# Mutating a minibinder against a YdhG-like protein

A loop tryptophan, with tyrosines and basic residues for company, marks the binding site on this YdhG-like domain-containing protein from the Bacteroidota/Chlorobiota group. All structures and binding outcomes described here were predicted rather than measured.

Target sequence: MDAVEAYILDLEEPQRSILEYLHQLLLSHPEVTCQIRYKIPFYSRKKWVCYTNPREGGIELAFIQGAELSNEQGLLQARGRKMVTGVVFQSVGDIPEAALLEVIQEALLLDEVAPYNGPKRKKRKR

Starting binder, 63 residues: QEEFDRYEKMVFEYFLDFLDDIDEDAGLSEAEYLDFFKDFLQQYGISAEQAERIYKKWFGKLR

Structure prediction before any mutation:
């Protein structure tokens, strides 16, 4: 049994249905893969993009570089985090698919073009 | 060198922010935290050896 499949099957409703929906939506994007890390699903393309976590009886979809996302849809909350923002869904019917797809697509663009950057030690780079 | 130290602290603080959200039930071993930090930094081309040095420098405050 696949570790991701095992994780999903171990959830109770409504969390199982929510994660199944999110999982299919995320994996519908080219090159996105999923792996269980630290007991939860992480979604990656070039880097880690987002993860899902049970929260308040639902599922949070959290974006690792969430503070860099525009949040024009108003879906994402930081919840006291400096970098991560996310949204908690309590049912499949609560998922605003069109708006969520915009967030996912922005996150995937950010994954491609905007790595974390800090000071460099390359003194002679020209 | 002070600039690199500020960068290391910033990266470690981002890790703590991330860790607090993930480790809701407080069940991860120190080895699991270290592996998590190494995985996080490898996304940005930082070697596992350097990640381990950064981790050891800053993590002692969490014990």
């Amino acid at each position: 049994m696949d570790a991701v499949e095992a994780y999903i099957l171990d959830l109770e409703e409504p969390q199982r249905s929510i994660l199944e929906y999110l999982h299919q939506l995320l994996l519908s994007h080219p090159e996105v893969t999923c792996q269980i890390r630290y007991k939860i699903p992480f979604y990656s393309r070039k880097k880690w993009v987002c993860y899902t976590n049970p929260r308040e009886g639902g599922i949070e979809l959290a974006f690792i570089q969430g503070a860099e996302l525009s949040n024009e849809q108003g879906l994402l909350q930081a919840r006291g985090r400096k970098m991560v923002t996310g949204v908690v869904f309590q049912s499949v019917g609560d998922i605003p698919e069109a708006a969520l797809l915009e967030v996912i697509q922005e996150a995937l663009l950010l994954d491609e073009v905007a790595p974390y950057n800090g000071p460099k030690r390359k003194k002679r780079k020209r | 060198q002070e600039e690199f130290d500020r960068y290391e602290k910033m990266v470690f603080e981002y890790f703590l922010d991330f860790l607090d959200d993930i480790d809701e039930d407080a069940g991860l071993s120190e080895a699991e935290y270290l592996d998590f930090f190494k995985d996080f930094l490898q996304q940005y081309g930082i070697s596992a050896e350097q990640a381990e040095r950064i981790y050891k420098k800053w993590f002692g405050k969490l014990r």

In the starting model, the binder's first helix ran past target Y51, I64 and the R81–V84 loop, while its second met target Y38 and the tryptophan, W48. Each variant was made from, and compared with, the current lead, the best design up to that point.

## Q1→M and F4→A

Once Q1→M and F4→A were introduced, the binder was predicted to bind as before. Neither position, at the binder's N-terminal end, touched the target steadily before or after, which probably explains the tolerance. The starting design remained the lead.

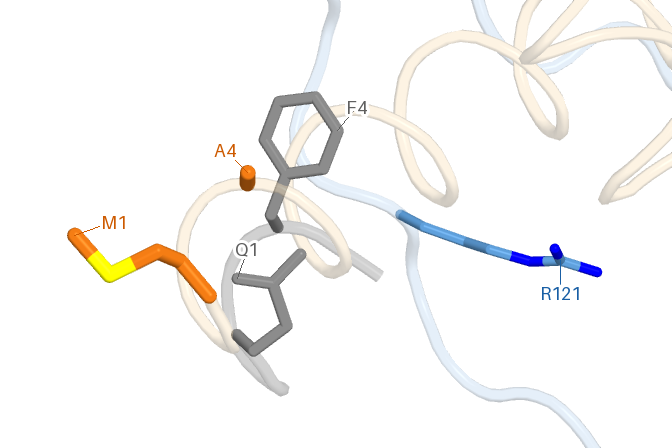
Q1→M and F4→A near target R121, with old side chains gray, new ones orange and target residues blue. In every panel, a dashed line is a polar contact in that particular model; the text counts only contacts that most of the models share.

## F36→Y

As for F36→Y, in helix 2, the binder ended up with similar predicted binding. The tyrosine kept the packing and backbone hydrogen bond with target Y38 but left target F42 and W48. The pose shifted, and the mutation was not kept.

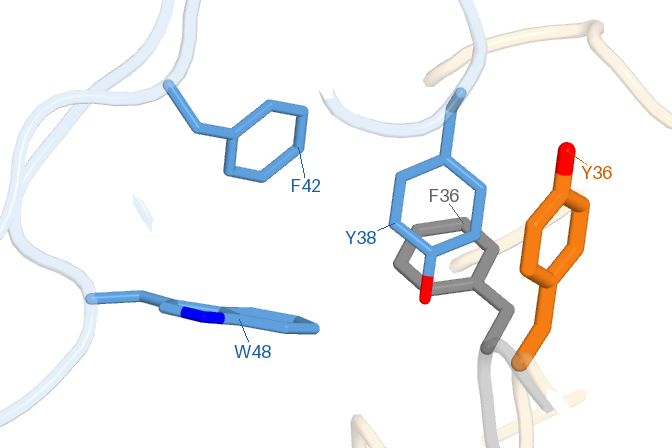
F36→Y with target Y38, F42 and W48.

## D35→F

The D35→F mutation compromised predicted affinity. This helix 2 aspartate had made a backbone hydrogen bond with target Y38. The phenylalanine variant gave no reliable pose, so contacts could not explain the loss, and it was discarded.

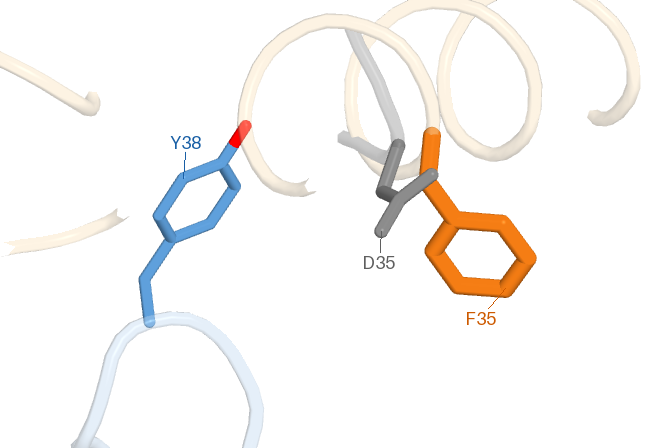
D35→F with target Y38.

## F36→I and Y44→L

In the F36→I, Y44→L variant, the binder's modelled hold was unchanged. Of the phenylalanine's partners, isoleucine retained only target Y38, while leucine took over the tyrosine's packing on target Y116. Neither helix 2 ring seemed essential, but the lead stood.

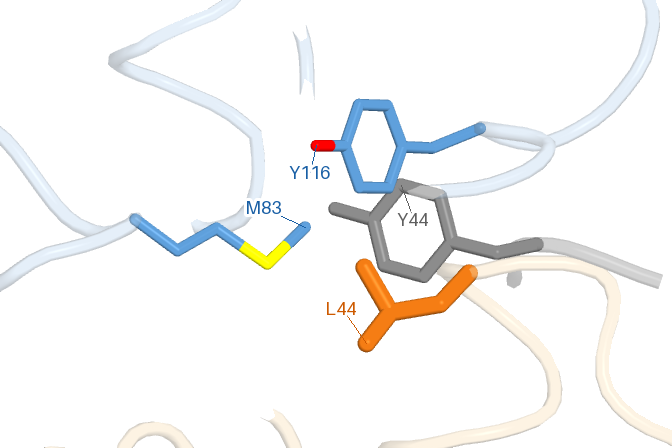
Y44→L with target M83 and Y116, the old binder overlaid on the new pose.

## F18→I

Once F18→I was made, the binder was predicted to bind more tightly. This helix 1 position still packed against target Y51 and I64, but exchanged target V84 for F42. Binder D17 gained a hydrogen bond to the target V84 backbone, and binder Y14 one to target E68. The smaller, branched side chain may have let the helix settle better. This variant became the current lead.

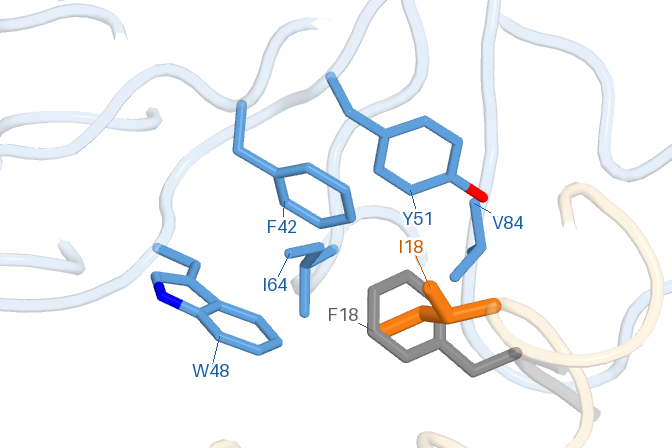
F18→I with target F42, W48, Y51, I64 and V84.

## F36→K and D39→V

As for F36→K with D39→V, predicted binding ended up worse. Lysine stayed on target Y38 but lost W48. Valine gave up the aspartate's hydrogen bond to target Y38 and only grazed target R37 and W48. The pose shifted, perhaps because both positions had loosened around the tryptophan, and the pair was dropped.

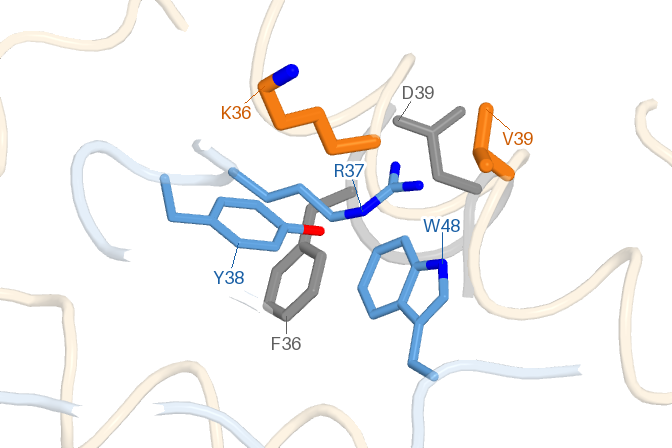
F36→K and D39→V with target R37, Y38 and W48.

## Y7→R and F36→M

The Y7→R and F36→M mutations together spared predicted affinity. In helix 1, binder Y7 had lain along target Y116–P119 and hydrogen-bonded to the Y116 backbone, whereas arginine merely brushed target P115 and Y116. Methionine kept target Y38 but not W48. The contacts did not show why these losses were tolerated, and the lead stayed.

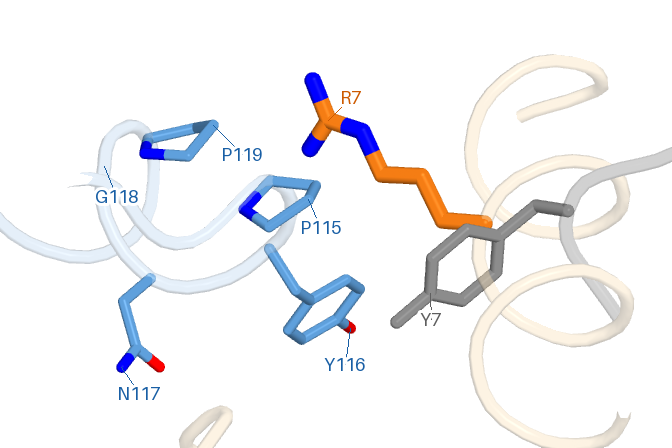
Y7→R with target P115, Y116, N117, G118 and P119.

## I22→W

In the I22→W variant, the modelled hold was weaker. The helix 1 isoleucine had nestled against target Y38 and I40. With tryptophan, no dependable pose emerged, so crowding by the large ring is only a plausible guess. Isoleucine was retained.

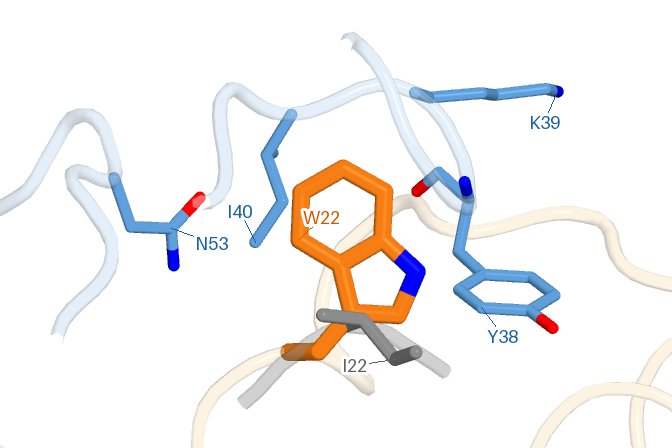
I22→W with target Y38, K39, I40 and N53.

## D25→E

Once D25→E was introduced, the binder was expected to bind as before. This helix 1 aspartate had no lasting target contact, whereas the longer glutamate reached target N53. That contact apparently added little, and the mutation was set aside.

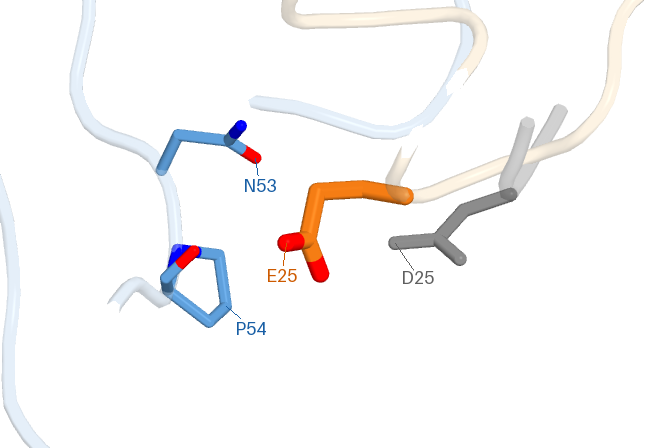
D25→E with target N53 and P54.

## Y14→L and D17→E

As for Y14→L with D17→E, both in helix 1, predicted binding ended up about the same. Leucine preserved the packing on target I64 and M83 but could not hydrogen-bond to target E68. Glutamate maintained the hydrogen bonds to the target's K82–V84 backbone, suggesting that either acid could serve. The lead was unchanged.

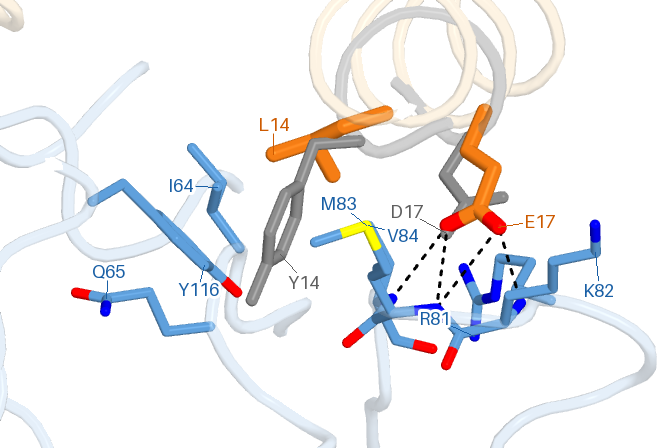
Y14→L and D17→E with target I64, Q65, R81, K82, M83, V84 and Y116.

## Y14→V and F36→A

The Y14→V and F36→A mutations lowered predicted affinity. Valine touched target M83 and Y116 but lost I64 and E68, while alanine kept target Y38 and lost W48. Binder F40 also left target I64. Shrinking both side chains may have left the interface underfilled, and neither mutation was kept.

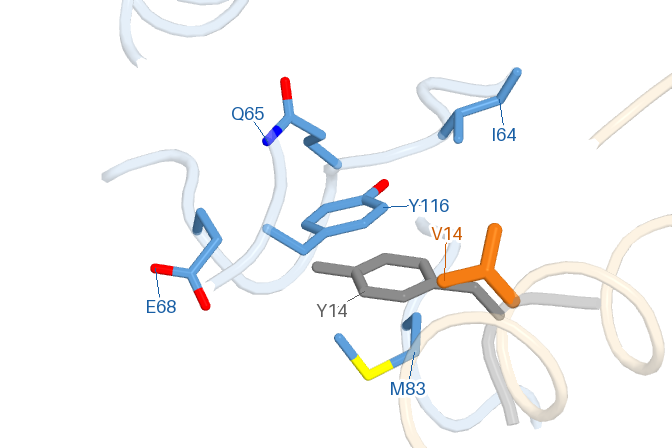
Y14→V with target I64, Q65, E68, M83 and Y116.

## Y7→W and Y14→M

In the Y7→W, Y14→M variant, the modelled hold was far stronger. Tryptophan rested on target G118 and P119, without the tyrosine's hydrogen bond. Methionine lost the bond to target E68 but added Q65 to its packing on target I64 and M83. A flexible nonpolar chain may suit that patch, although the contacts explained neither the size of the gain nor each mutation's share. Both entered the current lead.

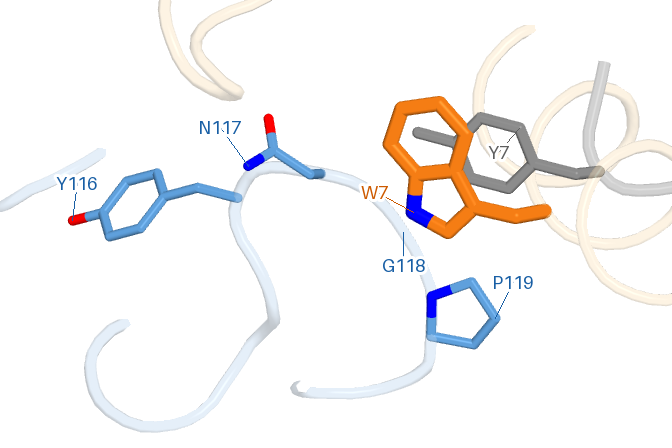
Y7→W with target Y116, N117, G118 and P119.

## M14→I and I22→E

Once M14→I and I22→E were made, the binder was predicted to bind far more loosely. Isoleucine reached only target M83, losing I64 and Q65. Glutamate, a charged group poorly matched to a nonpolar surface, abandoned target Y38 and I40. Either loss could have dominated, and the variant was rejected.

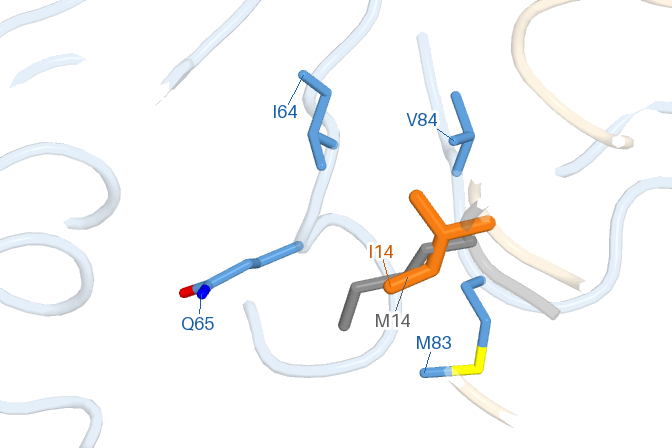
M14→I with target I64, Q65, M83 and V84.

## D17→F and F36→Y

As for D17→F with F36→Y, predicted binding ended up worse. Phenylalanine lay against target K82 and M83 but could not replace the aspartate's hydrogen bonds to that loop's backbone. Tyrosine again left target W48, and the pose shifted. Since F36→Y alone had been neutral in the starting design, D17→F was the likelier cause. Neither was retained.

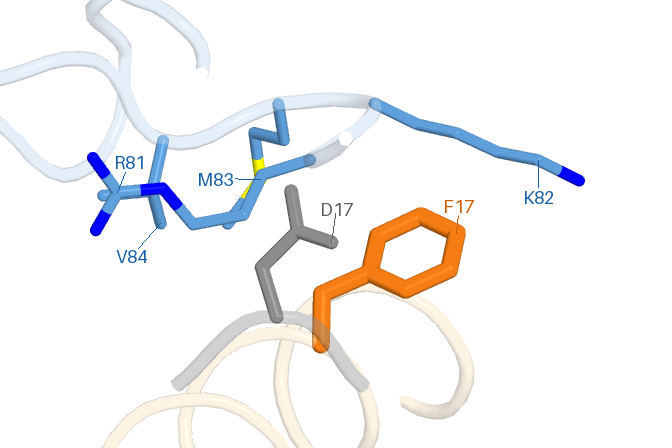
D17→F with target R81, K82, M83 and V84.

## E3→P and E13→D

The E3→P and E13→D mutations boosted predicted affinity. Proline gave up the glutamate's contact with target P119, while aspartate still packed on target K82. Binder W7 and M10 gained packing on target Y116. Proline is often comfortable in a helix's first turn and may have adjusted helix 1, but the two effects were not separated. This became the current lead.

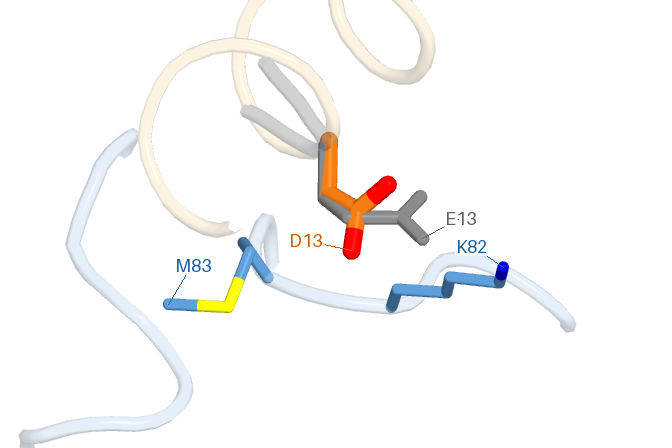
E13→D with target K82 and M83.

## D25→K and F36→M

In the D25→K, F36→M variant, the modelled hold was stronger. Where aspartate had only skimmed target K39, lysine laid its hydrocarbon stem on target I40 and hydrogen-bonded to target N53. Methionine kept target Y38 and released W48, which gained another hydrogen bond from binder Q43. The lysine's contacts offer a plausible explanation, though it was never tested alone. Both mutations were carried forward.

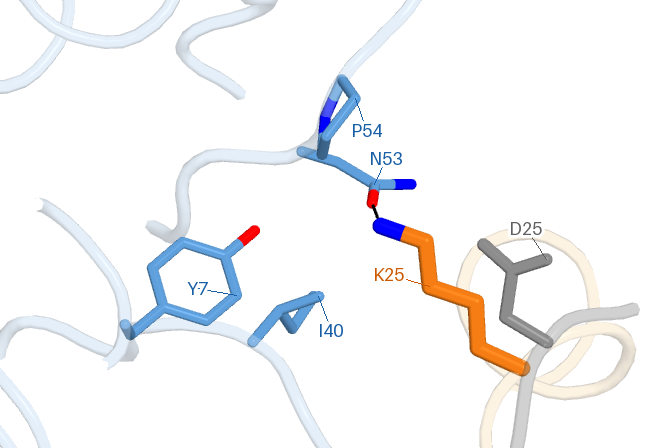
D25→K with target Y7, I40, N53 and P54.

## D35→A and F40→H

Once D35→A and F40→H were introduced, the binder was predicted to bind as before. Position 35 made no persistent target contact in either form. The more polar histidine stayed on target W48 but lost I64, and binder Q43 lost its new hydrogen bond. These helix 2 losses seemed affordable, but the lead remained.

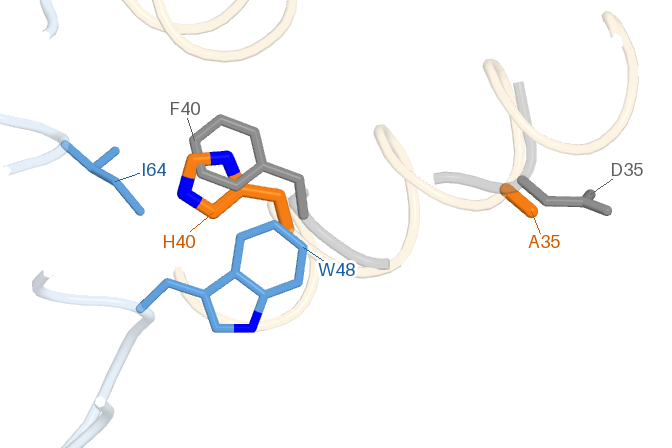
D35→A and F40→H with target W48 and I64.

## The final design

The best design combined E3→P, Y7→W, E13→D, Y14→M, F18→I, D25→K and F36→M. It had a confidently modelled interface and was predicted to bind far better than the start.

Final sequence: QEPFDRWEKMVFDMFLDILDDIDEKAGLSEAEYLDMFKDFLQQYGISAEQAERIYKKWFGKLR

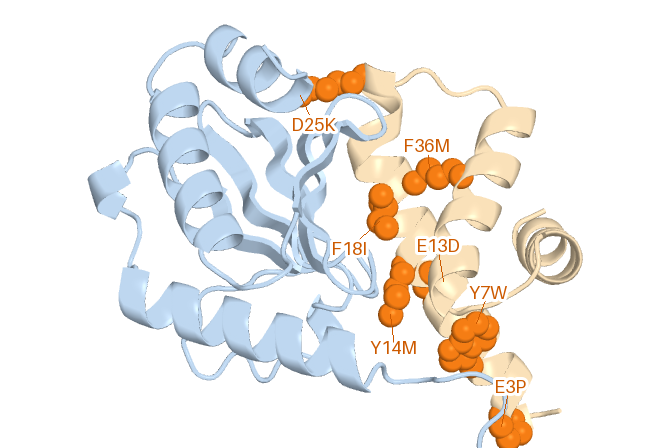
The final complex, with the target pale blue, the binder pale orange and side chains differing from the start as orange spheres.

## What the target wants

The predictions favor a helix 1 face of well-fitted nonpolar side chains: methionine at 14 against target I64, Q65 and M83, isoleucine at 18 against target F42, Y51 and I64, and isoleucine at 22 against target Y38 and I40. Tryptophan at 7, near target Y116, accompanied the largest gain.

Polar residues flank this face. The models favor an acid at 17 for the target's K82–V84 backbone and lysine at 25 for target I40 and N53. Binder D21, never mutated, paired with target R55 and R81 and hydrogen-bonded to target Y51. On helix 2, binder D39, F40 and Q43 covered target W48, while position 36 reached target Y38 without needing a ring.

The predictions argue against tryptophan at 22 and phenylalanine at 35. Less certainly, because these came in pairs, they disfavor glutamate at 22, valine or isoleucine at 14, phenylalanine at 17, and lysine at 36 combined with valine at 39.